# Mutating a minibinder against a methyltransferase

The target is a methyltransferase.

Target sequence: MIEVDGIKTFSNKQALDALAELAAAVPADQAIVEVGVYRGGSLRTIALRASAHVYGVDTWGLEGAYASGSESAANYGIDNMMIAQRAVAELPHVTLVRAFSADAAHDYDGPTIGLLYVDGEHTYDAVLTDFHAWRPYLAPEAVVAFDDYRASHRAVVDAVRRLVRDGHLTAPSVAGGRLAVCQRAQRDLGE

Starting binder sequence: MKKKKAKFSVQRNENGSLWITVFGKIRIELPNLDKKEYTFKTKDYTVKVTLKDGFVEDVEVEENE

Structure prediction before any mutation:
């Protein structure tokens, strides 16, 4: 765990620095979407470097999400959303979206996405659902990053490997021992 | 009157105002944030926004009769 401007953040400096560099590379007329925000430490890291508009998507205790079988009530609840709002309060290019990921994607009306950061529930099905919900909006050159790509989170590793095997993403490079960074595979761009 | 905790988005603008979108459809602009509660009526819905220290604490939606 690390603090980003006093915000408790489950990551490390090397992974956050890599994420910041990815954010800086997104064209200003595209968007960045983070699925899984919690208190906004990584979202703030992204938004401080981004020229693009940034969307932070989390359920923050929306009915139904609280009972999803996750370990920690701290991942849900309006108190964490209050902290996230403070974390990005001075950043006018940030929109916080309180919704289930697939619902937010269904309603999405922003620019094409140059960076998708998947940091929601760390189950195989959740990672796949999050990617596929947002895939229609990805720019051809979009980067897709996944948190907790490591042996202790086998479900995340298996999901990313499935997306590579299915021809959606290139094989990941890994930053900070936990951040998988993929590009869209050529097959994902074609019909 | 049925009340639902709404899915919503919020963006804080440079001038300090909030844009709040409810159900992807209802756009609300709060030009100042000095009240704890704001009520907005549309043809079909009544929306209540609750603030704490200038941040959105809750959004509730009721269908109008």
């Amino acid at each position: 765990m690390i603090e980003v401007d006093g915000i408790k953040t489950f990551s490390n400096k090397q992974a956050l620095d890599a994420l910041a560099e990815l954010a800086a590379a997104v064209p200003a007329d595209q968007a960045i979407v983070e699925v899984g925000v919690y208190r906004g430490g990584s979202l703030r890291t992204i938004a401080l470097r981004a020229s693009a508009h940034v969307y932070g998507v989390d359920t923050w205790g929306l009915e139904g999400a609280y009972a999803s079988g996750s370990e920690s009530a701290a991942n849900y609840g309006i108190d964490n959303m209050m902290i996230a709002q403070r974390a990005v309060a001075e950043l006018p290019h940030v929109t916080l979206v309180r919704a289930f990921s697939a619902d937010a994607a269904h309603d999405y009306d922003g620019p094409t996405i140059g960076l998708l950061y998947v940091d929601g529930e760390h189950t195989y099905d959740a990672v796949l659902t999050d990617f596929h919900a947002w895939r229609p909006y990805l720019a051809p050159e979009a980067v897709v990053a996944f948190d907790d790509y490591r042996a202790s989170h086998r479900a995340v590793v298996d999901a990313v490997r499935r997306l590579v095997r299915d021809g959606h993403l290139t094989a990941p490079s890994v930053a900070g021992g936990r951040l998988a960074v993929c590009q869209r595979a050529q097959r994902d761009l074609g019909e | 009157m049925k009340k639902k905790k709404a899915k919503f988005s919020v963006q804080r603008n440079e001038n300090g105002s909030l844009w709040i979108t409810v159900f992807g459809k209802i756009r609300i602009e709060l030009p100042n944030l000095d009240k704890k509660e704001y009520t907005f009526k549309t043809k079909d819905y009544t929306v209540k926004v609750t603030l704490k220290d200038g941040f959105v604490e809750d959004v509730e939606v009721e269908e109008n009769e």

All structures and effects on binding described here were computed and have not been tested experimentally.

## Design 1: A6L/V10F

When A6L/V10F was introduced into the starting binder, predicted binding declined. Leu6, in a loop, only grazed target Leu62 and Arg98, as alanine had. Phe10, in the first strand, kept the backbone hydrogen bond to target Leu96 and added contact with Met81, Gln85 and Leu96. That extra contact does not explain the decline, and the starting binder remained the working design.

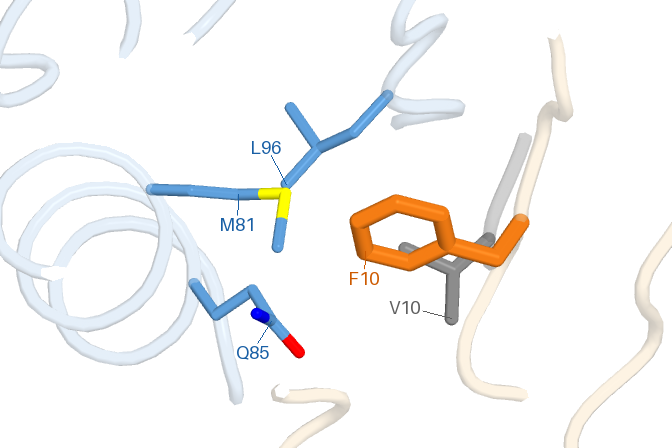
V10F beside target Met81, Gln85 and Leu96, with the old side chain gray, the new one orange and target residues blue. Dashes in these pictures mark polar contacts in a single prediction; only those that persist from model to model count as bonds in the text.

## Design 2: F8L/F55K

With F8L/F55K, predicted affinity fell sharply, and the binder could not be placed reliably on the target. Phe8 had lain against target Met81 and Arg98, while Phe55, in the sixth strand, had covered Met82, Gln85, Arg86 and Ala89. Losing both aromatic rings probably removed much of the nonpolar contact. The pair was dropped.

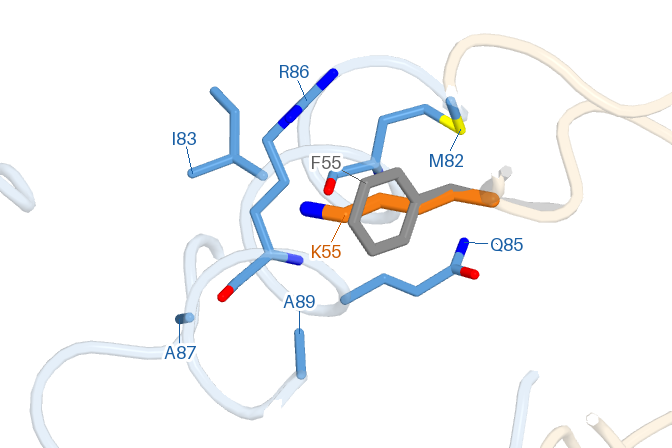
F55K, overlaid on the earlier pose, with target Met82, Ile83, Gln85, Arg86, Ala87 and Ala89.

## Design 3: K5H/E57A

The mutations K5H/E57A produced no real change in predicted binding. Lys5 had brushed target Leu62, whereas His5 rested against Arg98. Ala57, like the glutamate before it, hardly reached target Ile78 and Met82. Both positions appeared peripheral, and neither mutation was kept.

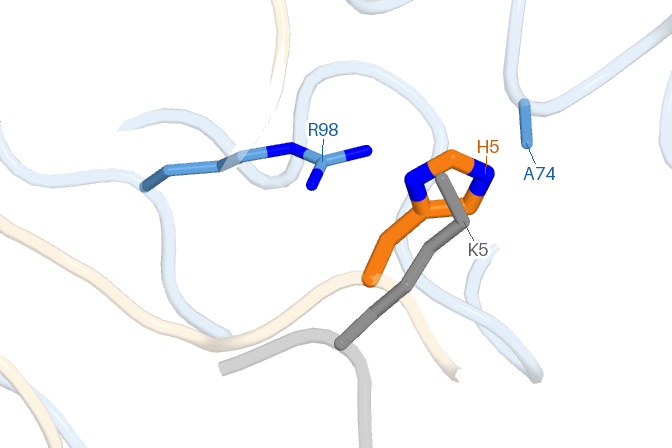
K5H with target Ala74 and Arg98.

## Design 4: A6I/R12G

After A6I/R12G, the binder's modeled hold on the target was much looser. Ile6 stayed as marginal as alanine. Gly12 gave up the arginine's contact with target Ala89 and only skimmed Pro92 and Val94. Glycine's flexibility may also have weakened the first strand. The working design was unchanged.

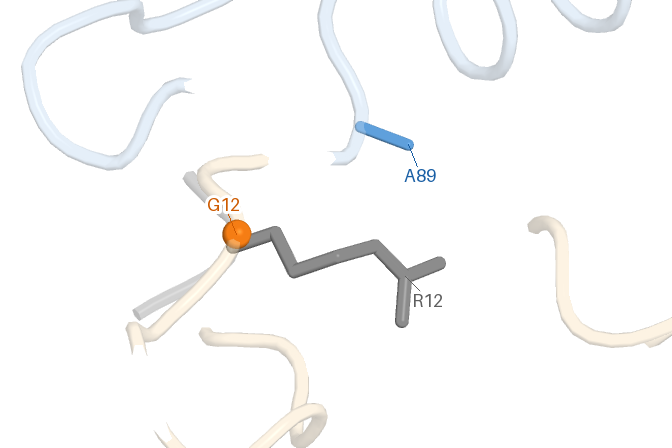
R12G with target Ala89.

## Design 5: S9L/K52F

When S9L/K52F was introduced, predicted binding declined steeply. Ser9 had rested on target Val97, and Leu9 reached Thr95 as well. Phe52, in the fifth strand, met target Met82 just as lysine had. The contacts offer no clear cause for the loss, and both mutations were discarded.

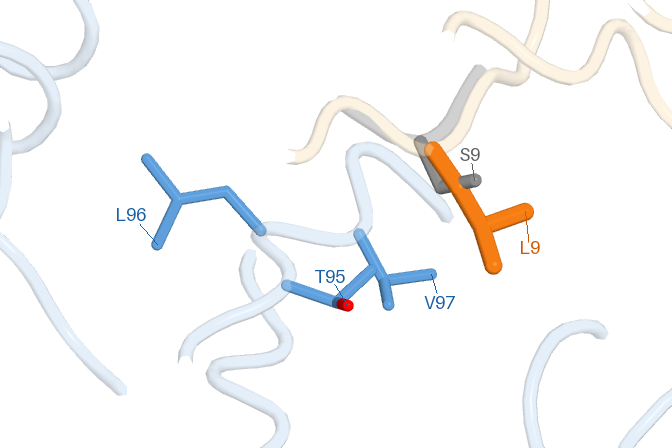
S9L with target Thr95, Leu96 and Val97.

## Design 6: S9E/R12K

With S9E/R12K, computed affinity fell. Glu9 still touched target Val97, but set a charge beside a nonpolar side chain. Lys12 preserved arginine's charge yet made only glancing contact with target Ala89 and Pro92. Either change could have been responsible, and neither was retained.

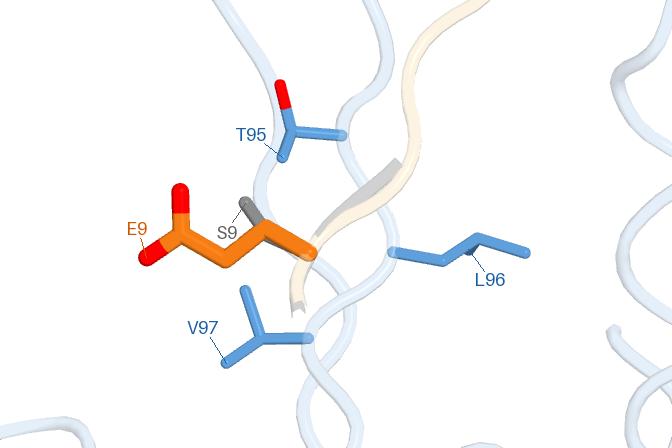
S9E with target Thr95, Leu96 and Val97.

## Design 7: Q11M/N13F

The binder next received Q11M/N13F, and the predicted outcome was a large decline. Gln11 had hydrogen-bonded to target Thr95 and the backbone of Pro92. Met11 lost those bonds and leaned on target His53 instead, while Phe13 lost asparagine's faint contact with Pro92. This edge of the site may prefer a polar partner. The pair was set aside.

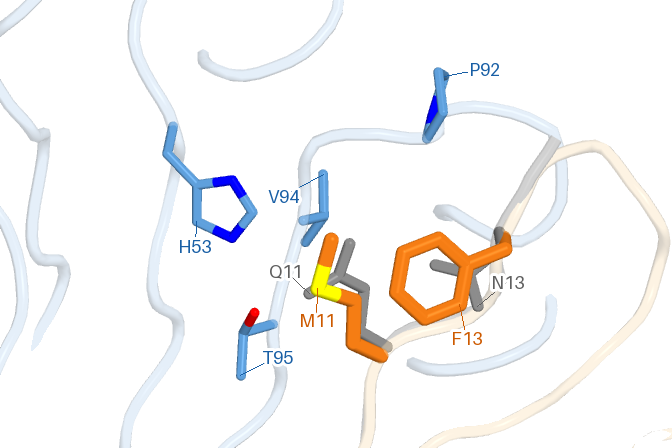
Q11M/N13F with target His53, Pro92, Val94 and Thr95.

## Design 8: K5R/K52S

K5R/K52S left the modeled hold neither tighter nor looser. Arg5 lay against target Arg98, where repulsion between like charges may have offset the new contact. Ser52 nearly lost touch with target Met82, suggesting that the lysine's contact there was dispensable. The starting binder remained the working design.

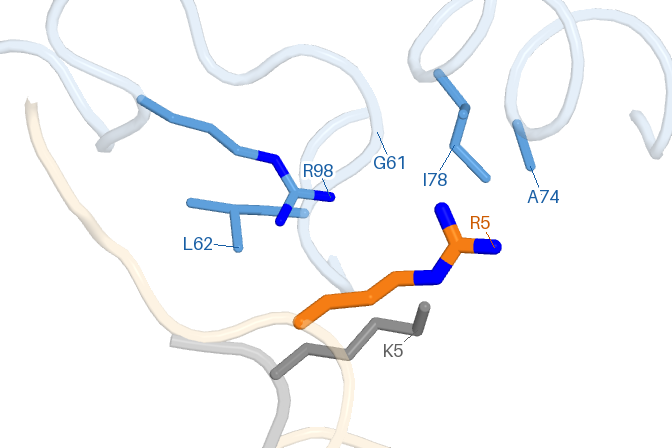
K5R with target Gly61, Leu62, Ala74, Ile78 and Arg98.

## Design 9: F8E/V56S

When F8E/V56S was introduced, predicted binding declined greatly. Glu8 kept the backbone hydrogen bond and contact with target Arg98 but no longer reached Met81. Ser56 preserved valine's backbone hydrogen bond to target Gln85. As in design 2, losing the Phe8 ring was a plausible cause, though serine may also have destabilized the sixth strand. Neither mutation was kept.

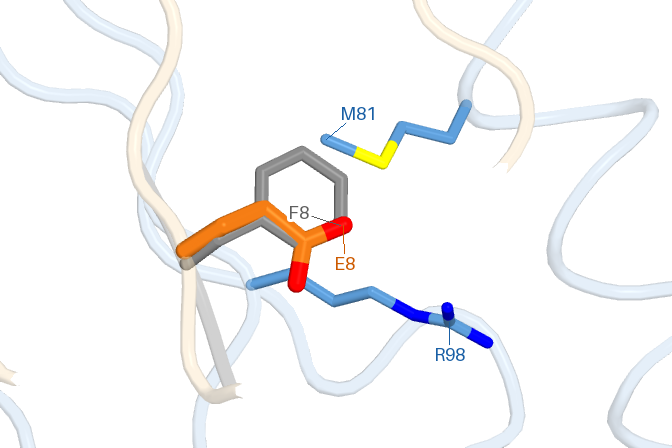
F8E with target Met81 and Arg98.

## Design 10: K7R/Q11R

With K7R/Q11R, predicted affinity rose. In its loop, Arg7 kept lysine's salt bridge to target Asp107 and contact with Ala99, and also reached Asp103. Arginine's broad, charged tip seems well suited to these helical aspartates. Arg11 traded glutamine's hydrogen bonds for contact along target Pro92 and Thr95. Elsewhere, binder Arg27 gained a salt bridge to target Asp109. The gain could not be assigned to one mutation, and the pair became part of the working design.

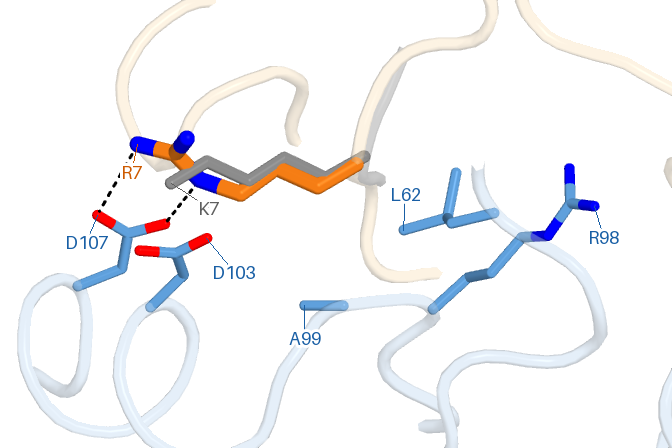
K7R with target Leu62, Arg98, Ala99, Asp103 and Asp107.

## Design 11: F23Y/D53S

Adding F23Y/D53S to the new working design brought essentially no change in predicted binding. Tyr23 only skirted target Asp107, as phenylalanine had, and Ser53 lost the aspartate's slight contact with target Arg86. These loop positions had little contact to lose, and the mutations were not carried forward.

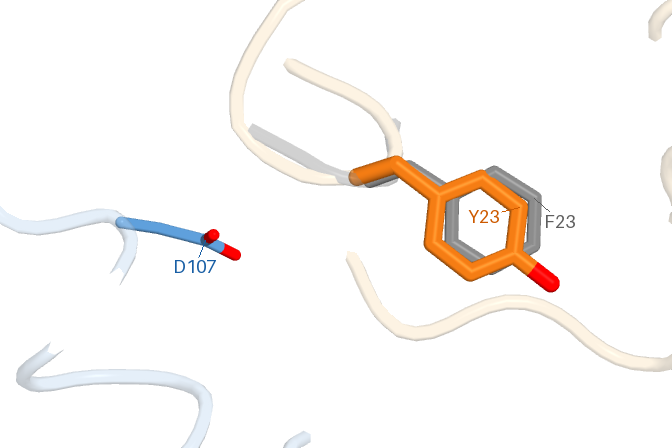
F23Y with target Asp107.

## Design 12: R7F/R11V

After R7F/R11V, the modeled hold was looser. Phe7 touched target Leu62, Ala99, Phe100 and Asp103 but could not form the salt bridge to Asp107. The shorter Val11 kept target Thr95 and lost Pro92. Nonpolar contact apparently did not make up for the arginines' charge and reach, so both arginines stayed.

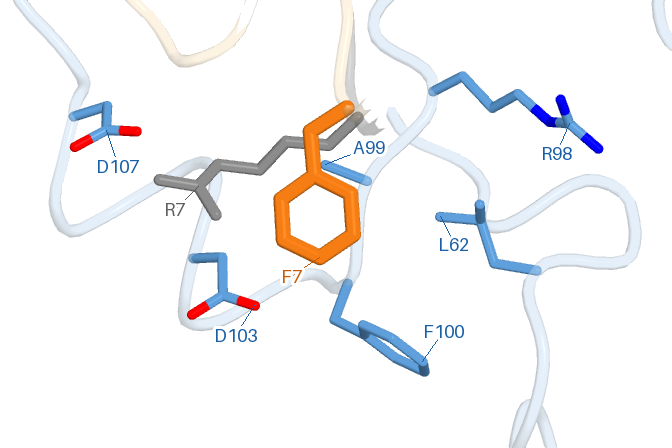
R7F with target Leu62, Arg98, Ala99, Phe100, Asp103 and Asp107.

## Design 13: R12L/E57K

When R12L/E57K was introduced into the working design, predicted binding declined sharply. Leu12 still met target Ala89, and Lys57 settled against Met82. However, binder Lys52 lost target Met82, Phe55 lost Ala89, and Arg11 shifted toward target His53 while hydrogen-bonding to the Pro92 backbone. This rearrangement may have been costly, and it suggested that touching Ala89 from position 12 was not enough. The pair was dropped.

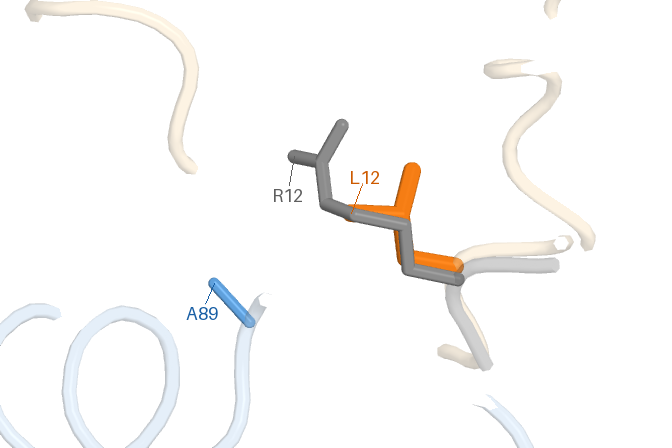
R12L with target Ala89.

## Design 14: R11A/F55D

With R11A/F55D, computed affinity fell a long way. Ala11 kept target Thr95 but lost Pro92. Asp55 still met target Met82, Gln85 and Arg86, even forming a salt bridge with Arg86, but lost Ala89. Binder Glu57 gained contact with Met82. The new charge pair apparently could not offset the loss of two large side chains, and the working design stood.

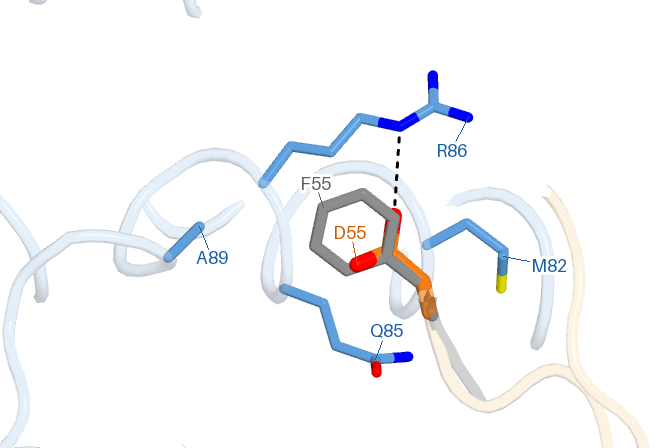
F55D with target Met82, Gln85, Arg86 and Ala89.

## Design 15: E14M/D58Q

The mutations E14M/D58Q made no appreciable difference to predicted binding. Met14 lay against target Pro92 as glutamate had, so that loop contact seemed not to need a charge. In the sixth strand, Gln58 hydrogen-bonded to target Arg98, which aspartate had scarcely reached. The bond brought no evident gain, and neither mutation was kept.

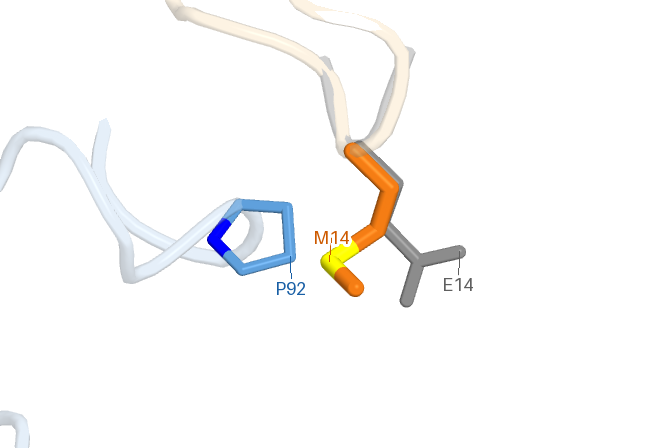
E14M with target Pro92.

## Design 16: A6F/F55I

A6F/F55I loosened the modeled hold. Phe6, like alanine, only grazed target Leu62. Ile55 kept target Met82, Gln85 and Arg86 but lost Ala89. Binder Arg11 again shifted toward target His53 and bonded to the Pro92 backbone, and Glu57 met Met82. A nonpolar side chain alone may be insufficient at position 55, where the ring spanned more of the target surface. The working design was unchanged.

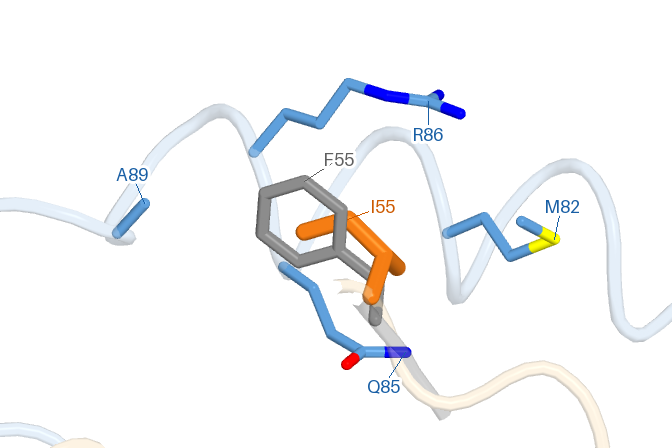
F55I with target Met82, Gln85, Arg86 and Ala89.

## Design 17: M1G/D58E

When M1G/D58E was introduced, predicted binding improved. Neither methionine nor glycine at position 1 made lasting contact with the target. Glu58, one carbon longer than aspartate, formed a salt bridge with target Arg98, and binder Ala6 gained a backbone hydrogen bond to that same residue. Together with design 15, this suggested that position 58 needs both reach and negative charge, although D58E was never tested alone. Both mutations joined the working design.

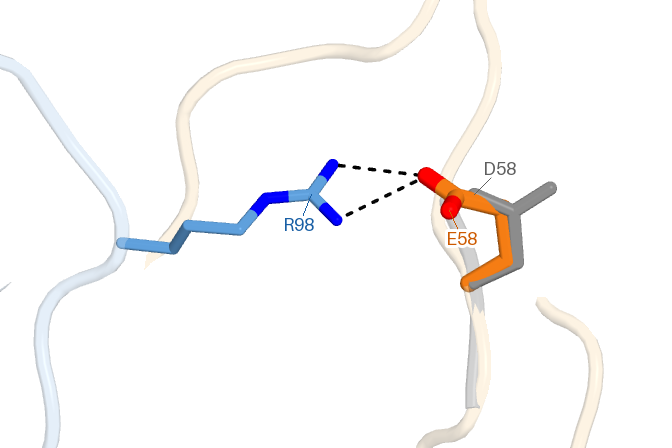
D58E with target Arg98.

## Design 18: S9A/D53Q

With S9A/D53Q, predicted affinity stayed about where it was. Ala9 exchanged serine's contact with target Val97 for light touches along Thr95, Leu96 and Val97. Binder Asp53 had by now formed a salt bridge with target Arg86, and Gln53 replaced it with a hydrogen bond. Both changes seemed tolerated, but neither was adopted.

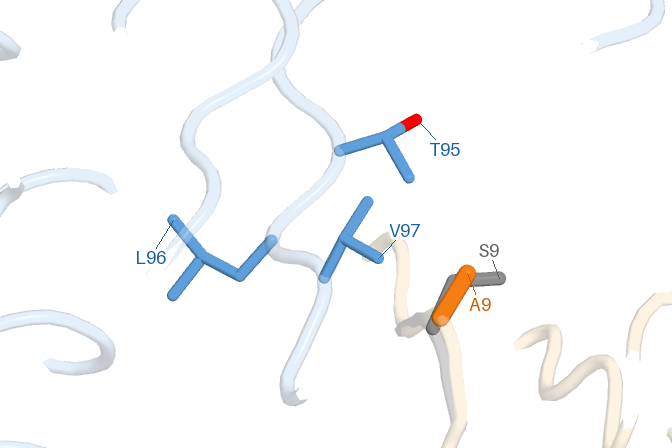
S9A with target Thr95, Leu96 and Val97.

## The final design

The best binder was design 17, carrying M1G/K7R/Q11R/D58E. It was predicted to bind far better than the starting binder, with a confidently modeled interface.

Final binder sequence: GKKKKARFSVRRNENGSLWITVFGKIRIELPNLDKKEYTFKTKDYTVKVTLKDGFVEEVEVEENE

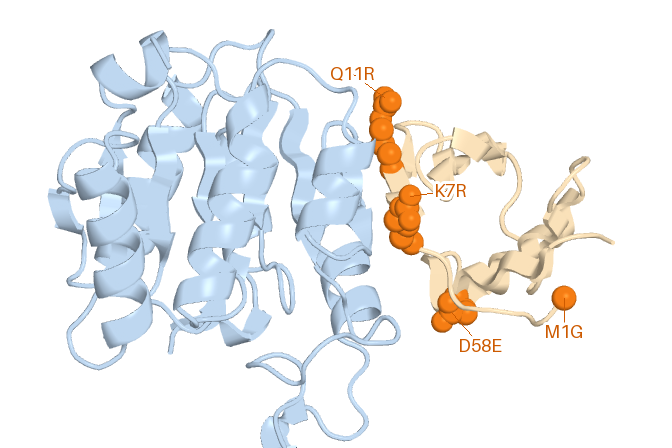
The final complex, with the target pale blue, the binder pale orange and the side chains that differ from the start as orange spheres.

## What this target wants from a binder

The predictions favored a binder strand paired with the target's, through backbone hydrogen bonds from Phe8 to target Arg98 and from Val10 to target Leu96. They favored aromatic rings at binder position 8, against target Met81 and Arg98, and at position 55, across target Met82, Gln85, Arg86 and Ala89. Beside that ring, the Val56 backbone bonded to target Gln85.

Around this core, the models preferred long, charged side chains on the binder: Arg7 by target Asp103 and Asp107, Glu58 opposite Arg98, Arg11 along Thr95, and Arg12 over Ala89. Serine or alanine suited position 9, while binder positions 5, 14, 23 and 53 tolerated the substitutions tried.

The predictions argued against replacing Phe8, Phe55 or Arg12, putting nonpolar residues at 7 or 11, or enlarging positions 6, 9 and 10. Because mutations came in pairs, these preferences remain inferences. Added hydrophobic contact often came without any predicted gain, whereas both improved designs matched charges with the target and left the aromatic core intact.